This thread is about a nanobody against the 4'-phosphopantetheinyl transferase domain-containing protein from Cyanobacteriota. Numbering simply runs along each chain.

Target sequence: MDAVWSWWSIPSTQRRVLVAHITQPPTRADQRALSDSLTCRMFADAGQMVTADDIGRTIYGKPQLRNSPLHHSISNTGSLSIGVVGPDPIGIDVEVLDRPLRLASELLKRRMFASAAEATDCLEHWTLIQAWTAKEAVLKAAGLGLGGGLANVTIAPDGAAAWLHGSRYSLYLWTQEGFSVAVAEGIRG

Starting nanobody: QVQLQESGGGLVMTGGSLRLSCAVSGRDADNAITAWFRQAPGKEREFVSGMNWFTGKTYSADSVKDRFTISRDKTKNTVYLQMNSLKPEDTAVYYCAASQLSFVLGLLPSGRLQYWGQGTQVTVSS

All structures and outcomes here are computed, not measured, so treat every effect on binding as a reasonable guess.

### Design 1: Lys57 and Gln100

The mutations were lysine 57 to arginine (CDR2) and glutamine 100 to isoleucine (CDR3). Lys57 formed a salt bridge with the target's Glu124. Gln100 packed against Pro11 and Trp174 and hydrogen-bonded to Thr175's backbone through both its own backbone and its side chain.

When the pair was modeled, the complex with the target was destabilized. Neither new side chain settled into a trustworthy position. Isoleucine can't replace glutamine's side-chain hydrogen bond, which may be part of the loss, but the mutations weren't separated.

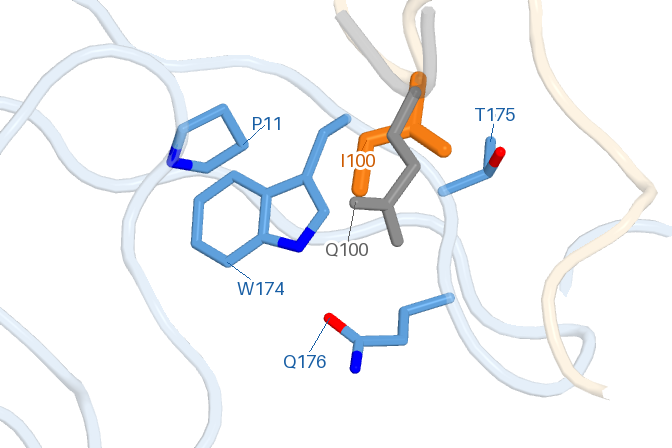
Glutamine 100 to isoleucine, with the old side chain in gray, the new one in orange and the target's Pro11, Trp174, Thr175 and Gln176 in blue. Dashes in these pictures mark polar contacts in a single prediction; the text counts only contacts that most of the models share.

### Design 2: Asp30 and Lys57

Aspartate 30 to arginine (CDR1) was combined with lysine 57 to glutamine. Asp30's backbone hydrogen-bonded to Thr175, and its side chain to the backbone of Glu177. Lys57 still had its salt bridge to Glu124.

Note re this pair: it weakens predicted affinity for the target. The model couldn't place either replacement reliably. One likely factor is charge: position 30 went from negative to positive, and neutral glutamine can't form a salt bridge with Glu124.

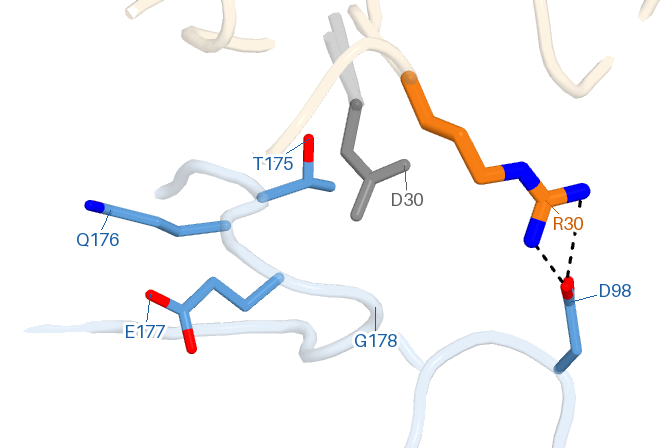
Aspartate 30 to arginine, drawn with the target's Asp98, Thr175, Gln176, Glu177 and Gly178.

### Design 3: Leu101 and Gln114

Two CDR3 positions became methionine: leucine 101 and glutamine 114. Leu101 packed on the target's Pro11, while Gln114 only grazed that same proline.

The verdict was a binder likely looser than the best design so far. Neither methionine had a dependable predicted position, so the contacts don't say why, or which mutation mattered more.

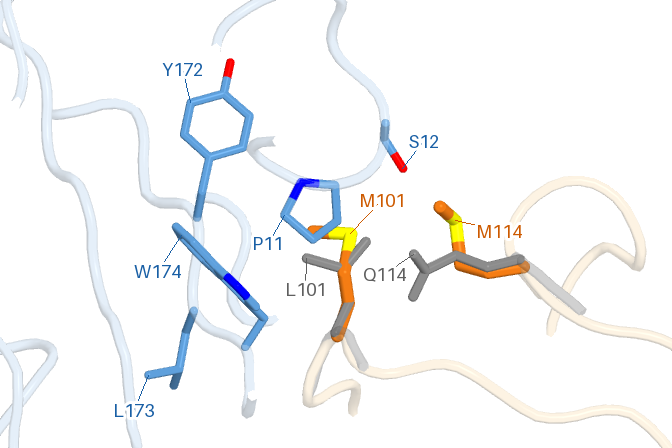
Leucine 101 and glutamine 114 to methionine, drawn with the target's Pro11, Ser12, Tyr172, Leu173 and Trp174.

### Design 4: Asn52 and Ser102

This design carried asparagine 52 to leucine (CDR2) and serine 102 to threonine (CDR3). Asn52's side chain hydrogen-bonded to the backbone of His125. Ser102 packed on Leu173, made backbone hydrogen bonds to Leu173 and Trp126, and reached Gln130 with its side chain.

Predicted affinity, with the best design so far as reference, decreased. Both new residues were left without a clear placement. Leucine's side chain can't hydrogen-bond, so losing the His125 link is a plausible cost, though threonine's share is unknown.

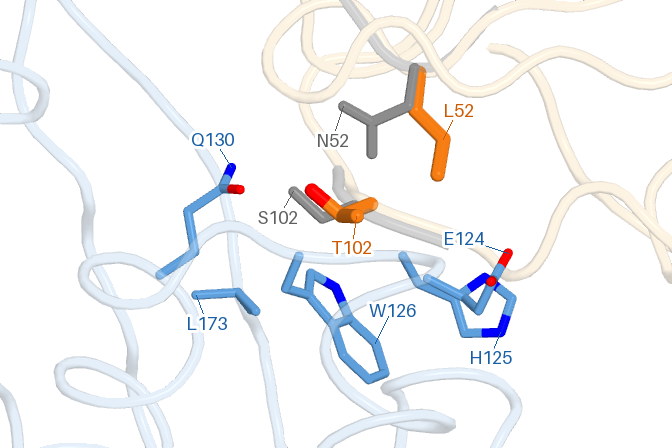
Serine 102 to threonine and asparagine 52 to leucine, drawn with the target's Glu124, His125, Trp126, Gln130 and Leu173.

### Design 5: Phe103 and Leu107

Phenylalanine 103 to methionine and leucine 107 to alanine, both in CDR3, came next. Phe103 made only marginal contact with Trp126 and Asp158. Leu107 packed on Pro157.

This variant's predicted binding is about on par with the best design so far, so it wasn't carried forward. Met103 still only skimmed Trp126, and Ala107 held no lasting contact. Elsewhere, Gln114 now packed on Pro11, while Asp30 lost its side-chain bond to Glu177's backbone. Perhaps these small gains and losses canceled out.

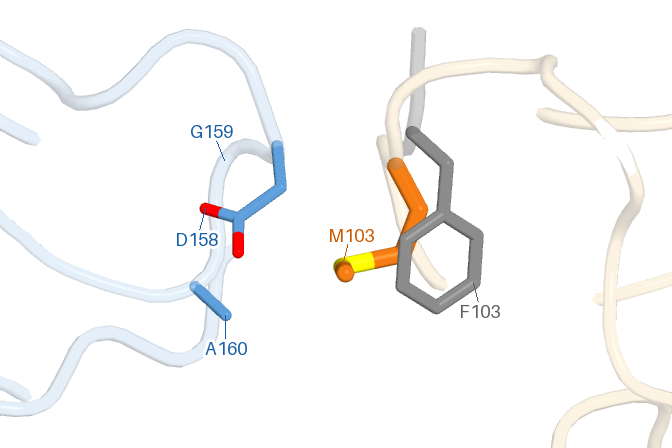
Phenylalanine 103 to methionine, drawn with the target's Asp158, Gly159 and Ala160.

### Design 6: Val104

Here valine 104 to proline was the only mutation. Val104, in CDR3, packed on His125, Trp126 and Pro157.

The mutation seems to enhance affinity, by the model's estimate, and this became the best design so far. Pro104 kept His125 and Trp126 and exchanged Pro157 for Asp158. With contacts so similar, proline's stiffness may have helped by holding the loop in shape.

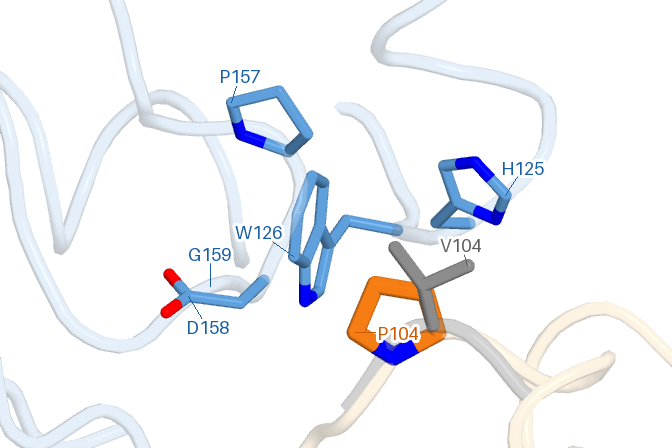
Valine 104 to proline, drawn with the target's His125, Trp126, Pro157, Asp158 and Gly159.

### Design 7: Leu101

With Pro104 in place, leucine 101 to tyrosine was tried alone. Leu101 was still packing on Pro11.

When this mutation was modeled, the complex was strongly destabilized. Tyr101 had no convincing position. Tyrosine is bulkier than leucine and carries a polar hydroxyl, so it may simply not fit there.

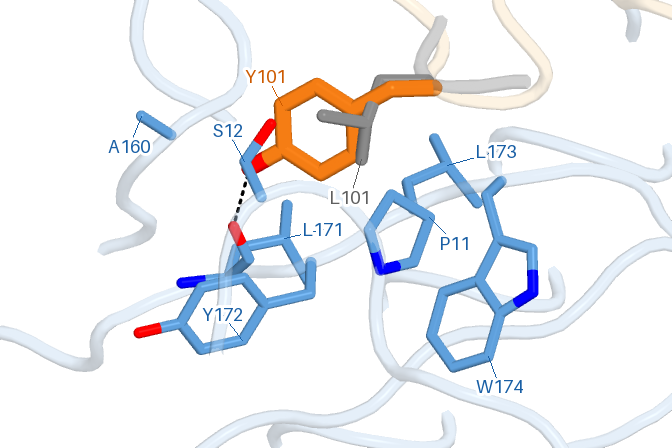
Leucine 101 to tyrosine, drawn with the target's Pro11, Ser12, Ala160, Leu171, Tyr172, Leu173 and Trp174.

### Design 8: Gln100 and Ser102

Glutamine 100 to valine was paired with serine 102 to arginine. Gln100 packed on Trp174 and kept both hydrogen bonds to Thr175's backbone. Ser102 retained its contacts with Trp126, Gln130 and Leu173.

Note re this pair: it greatly weakens predicted affinity. Neither residue could be placed with confidence. Valine can't make glutamine's side-chain hydrogen bond, and arginine is a large, charged substitute for serine; either could be to blame.

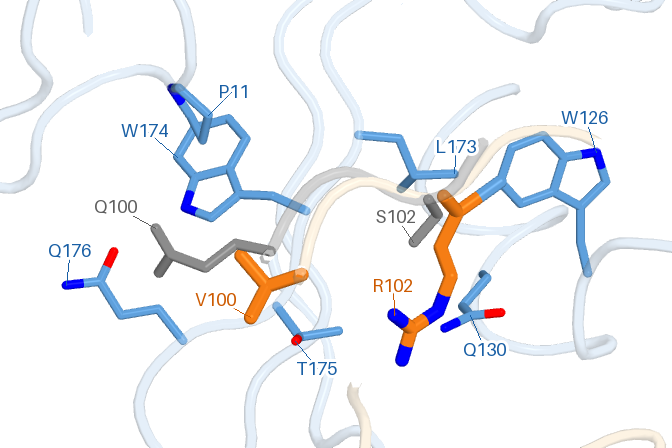
Serine 102 to arginine and glutamine 100 to valine, drawn with the target's Pro11, Trp126, Gln130, Leu173, Trp174, Thr175 and Gln176.

### Design 9: Lys57 and Ser102

Lysine 57 to arginine returned, now with serine 102 to valine. Lys57 had its salt bridge to Glu124, and Ser102 the same contacts as before.

This was predicted to be a tighter binder than the best design so far, and it took over that role. Arg57 kept the salt bridge and also packed on Glu124. Val102 gave up the side-chain bond to Gln130 but kept both backbone hydrogen bonds, and packed on Trp126, Gln130, Leu173 and Trp174. A nonpolar side chain plausibly suits those largely nonpolar neighbors, though arginine's contribution wasn't isolated.

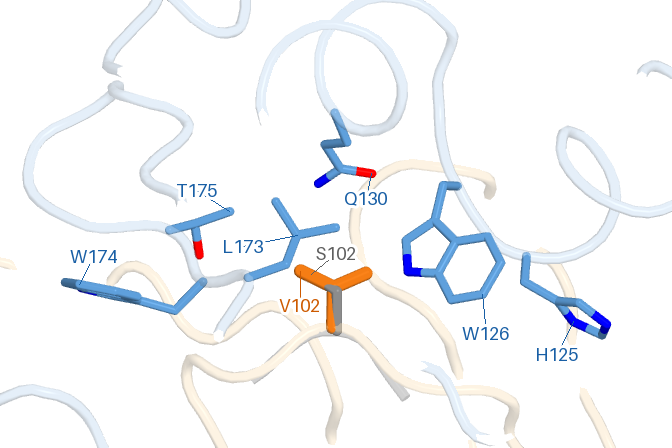
Serine 102 to valine, drawn with the target's His125, Trp126, Gln130, Leu173, Trp174 and Thr175.

### Design 10: Thr55 and Phe103

The mutations were threonine 55 to glutamine (CDR2) and phenylalanine 103 to tryptophan. Thr55 lightly touched His125, Trp126 and Thr127; Phe103 did the same with Trp126 and Asp158.

Predicted affinity, against the best design so far, decreased. Gln55 gained a hydrogen bond to Leu123's backbone and packed on Thr127, but Trp103 only brushed Asp158. Val102 lost its backbone bond to Trp126 and its packing on Trp174, and Arg112 lost its bond to Asp158's backbone. Those losses probably outweighed the gains.

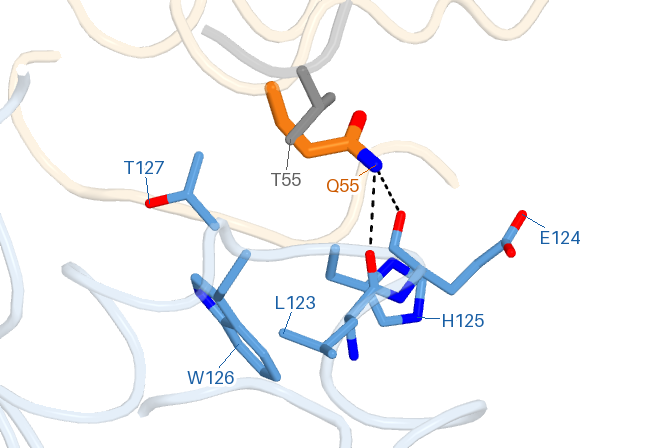
Threonine 55 to glutamine, drawn with the target's Leu123, Glu124, His125, Trp126 and Thr127.

### Design 11: Asp30 and Arg112

Aspartate 30 to asparagine joined arginine 112 to tyrosine (CDR3). Asp30 bonded to Thr175 through its backbone and to the backbones of Glu177 and Gly178 through its side chain. Arg112's side chain bonded to Asp158's backbone.

The variant's predicted binding is far weaker than that of the best design so far. Asn30 barely met Thr175, and Tyr112 barely met Ser12. Asp28 picked up a bond to Glu177's backbone, but the packing of Leu101 on Tyr172 and of Gln114 on Pro11 disappeared. The lost hydrogen bonds at both mutated positions likely contributed.

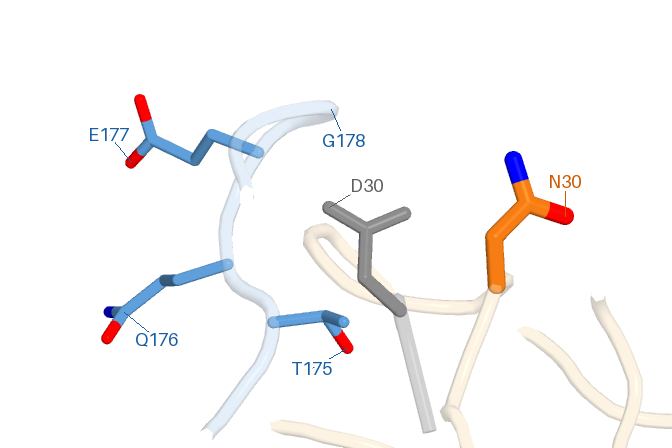
Aspartate 30 to asparagine, drawn with the target's Thr175, Gln176, Glu177 and Gly178.

### Design 12: Asp30 and Gln100

This time it was aspartate 30 to glutamate with glutamine 100 to phenylalanine. Asp30 had the bonds just described, and Gln100 its packing on Trp174 and two bonds to Thr175.

Together they seem to diminish predicted affinity. Glu30 found no stable contact, and Phe100 kept only the backbone-to-backbone bond. Phe54 gained packing on Gln130. Glutamate has the same charge as aspartate but is longer, so charge alone probably isn't enough at position 30.

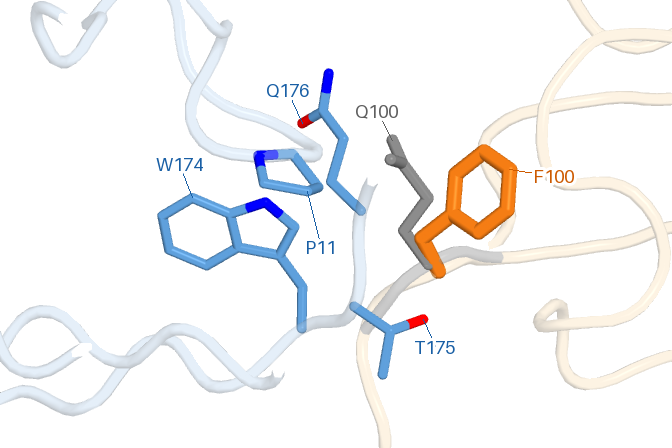
Glutamine 100 to phenylalanine, drawn with the target's Pro11, Trp174, Thr175 and Gln176.

### Design 13: Thr55

Threonine 55 to tyrosine was modeled alone. Thr55 had only its light contacts with His125, Trp126 and Thr127.

In the model, the complex was strongly destabilized. Tyr55's position was unclear. Its much larger side chain may crowd this spot.

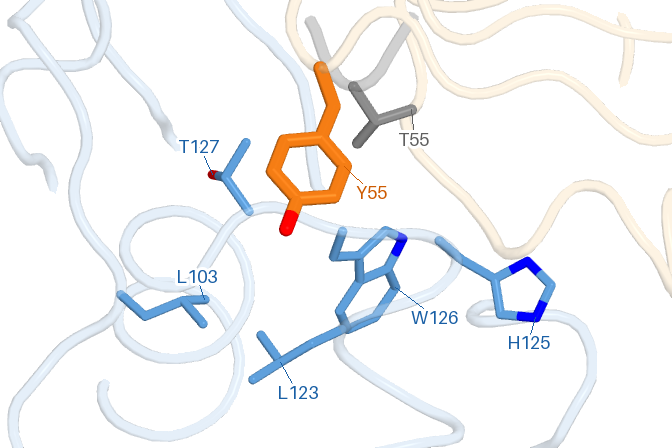
Threonine 55 to tyrosine, drawn with the target's Leu103, Leu123, His125, Trp126 and Thr127.

### Design 14: Gln114

Glutamine 114 to glycine removed a side chain that packed on Pro11.

Note re this mutation: it greatly weakens predicted affinity. Gly114 made no lasting contact, as expected without a side chain. One lost contact hardly explains so large a drop; glycine's added flexibility might contribute.

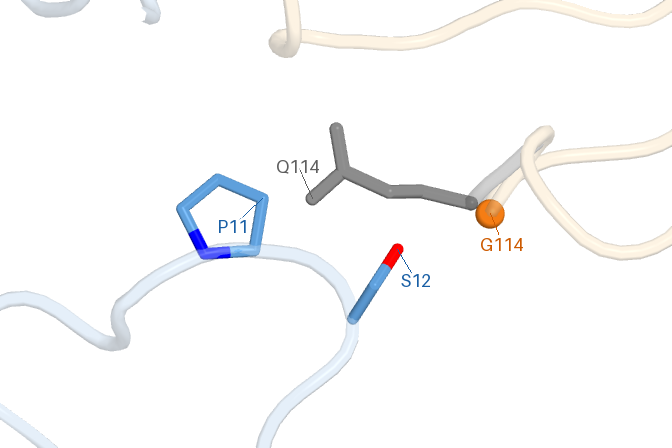
Glutamine 114 to glycine, drawn with the target's Pro11 and Ser12.

### Design 15: Phe54 and Arg57

Phenylalanine 54 to asparagine (CDR2) came with arginine 57 back to lysine. Phe54 packed on Leu97 and Thr175; Arg57 packed on Glu124 and formed a salt bridge with it.

The binder was predicted to be tighter than its predecessor and became the best design so far. Asn54 hydrogen-bonded to Gln130 and packed on it, Lys57 kept the salt bridge, and Gln100 regained Pro11. A polar partner for Gln130 is a reasonable explanation, but the two mutations were tested only together.

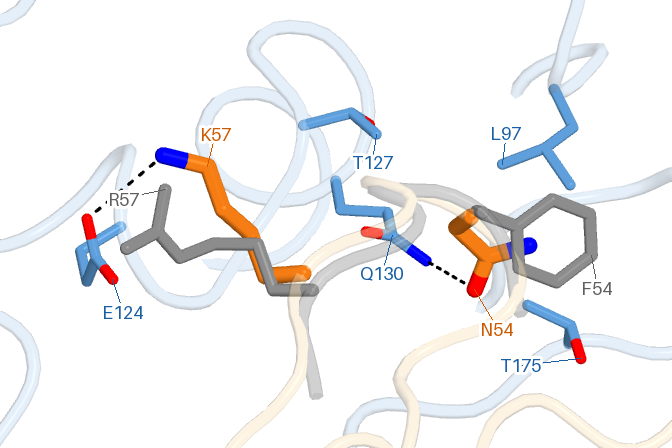
Phenylalanine 54 to asparagine and arginine 57 to lysine, drawn with the target's Leu97, Glu124, Thr127, Gln130 and Thr175.

### Design 16: Phe103

Phenylalanine 103 to arginine was the sole mutation. Phe103 was barely in contact with Asp158.

Predicted affinity, relative to the best design so far, increased, and Arg103 was kept. Its side chain hydrogen-bonded to Gly159's backbone and packed on Gly159 and Ala160. Asp28 also gained a hydrogen bond to Gln176 and packing on it, while Arg112 lost its bond to Asp158's backbone. Arginine's long, polar side chain probably suits this stretch better than the nonpolar ones tried earlier.

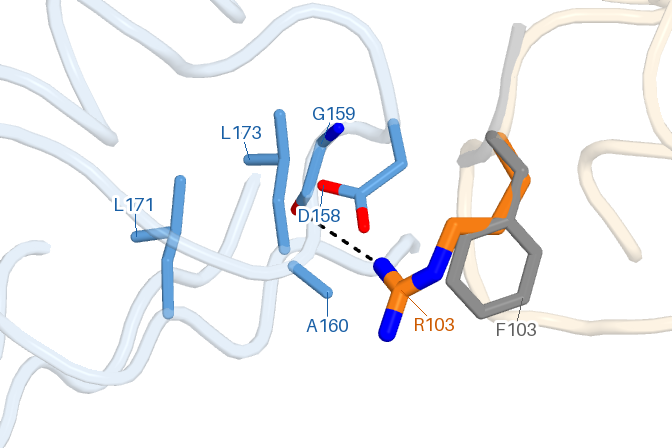
Phenylalanine 103 to arginine, drawn with the target's Asp158, Gly159, Ala160, Leu171 and Leu173.

### Design 17: Pro104

Proline 104 to isoleucine revisited a position changed earlier. Pro104 packed on His125, Trp126 and Asp158.

This variant's predicted binding is far weaker than that of the best design so far. Ile104 kept His125, gained Pro157 and lost the other two. Asp28 let go of Gln176, and although Asp30 gained bonds to Thr175, it lost the one to Gly178's backbone. Isoleucine is bulkier and lacks proline's ring, so it may disturb the loop.

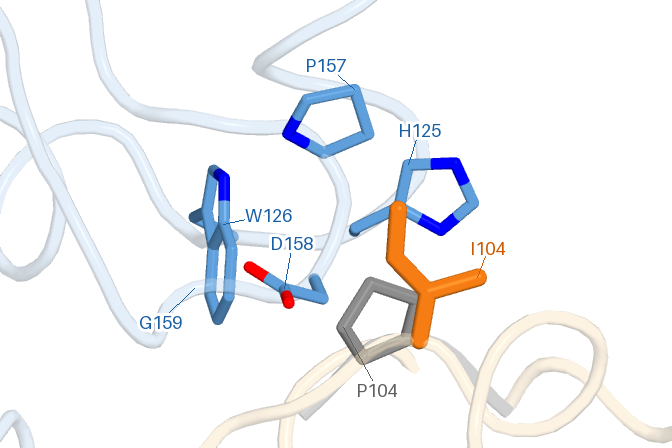
Proline 104 to isoleucine, drawn with the target's His125, Trp126, Pro157, Asp158 and Gly159.

### Design 18: Asn54 and Pro104

Asparagine 54 to aspartate was combined with proline 104 to phenylalanine. Asn54 packed on Leu97 and Gln130 and hydrogen-bonded to the latter. Pro104 had the contacts listed above.

The pair seems to diminish predicted affinity severely. Neither side chain was placed reliably. Phenylalanine's bulk at 104 and the new negative charge at 54 are both suspects, and nothing here separates them.

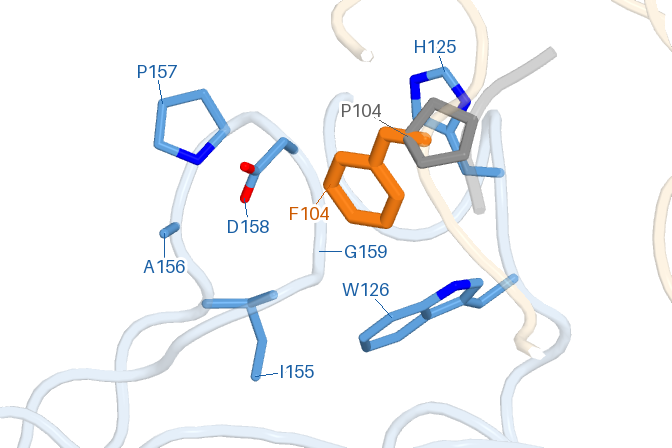
Proline 104 to phenylalanine, drawn with the target's His125, Trp126, Ile155, Ala156, Pro157, Asp158 and Gly159.

### Where it ended up

The best design overall was the one that added Arg103. It differs from the start by Asn54, Val102, Arg103 and Pro104, and its predicted binding is far stronger. The modeled interface is only moderately certain.

Final nanobody: QVQLQESGGGLVMTGGSLRLSCAVSGRDADNAITAWFRQAPGKEREFVSGMNWNTGKTYSADSVKDRFTISRDKTKNTVYLQMNSLKPEDTAVYYCAASQLVRPLGLLPSGRLQYWGQGTQVTVSS

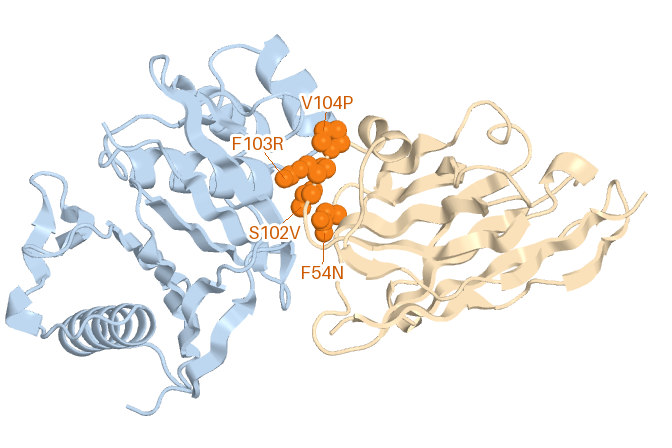
The whole final complex, with the target in pale blue, the binder in pale orange and the side chains that differ from the start as orange spheres.

### What this target wants from a binder

The predictions favor a CDR3 that lies along the target's Leu173–Thr175 strand. Gln100 looks worth keeping for its bonds to Thr175: isoleucine, valine and phenylalanine all came out worse, though always with a second mutation. Position 102 favors a compact nonpolar side chain, with valine the best seen. Position 103 favors arginine, which reaches Gly159, and 104 favors proline over valine, isoleucine and probably phenylalanine. Leu101 and Gln114, both near Pro11, are best left alone, since tyrosine and glycine there were each costly by themselves.

In CDR1, Asp30 seems to need both its charge and its length, although its replacements were never tested alone. In CDR2, a positive charge at 57 suits Glu124, and lysine and arginine both served in improved designs. Asn54 pairs well with Gln130, Asn52 is probably useful for His125's backbone, and Thr55 should stay small, since tyrosine was poorly tolerated.

What to avoid, then, is bulk at 55, 101 and 104, and probably the loss of the hydrogen-bonding side chains at 30, 52 and 100 that face the target's backbone.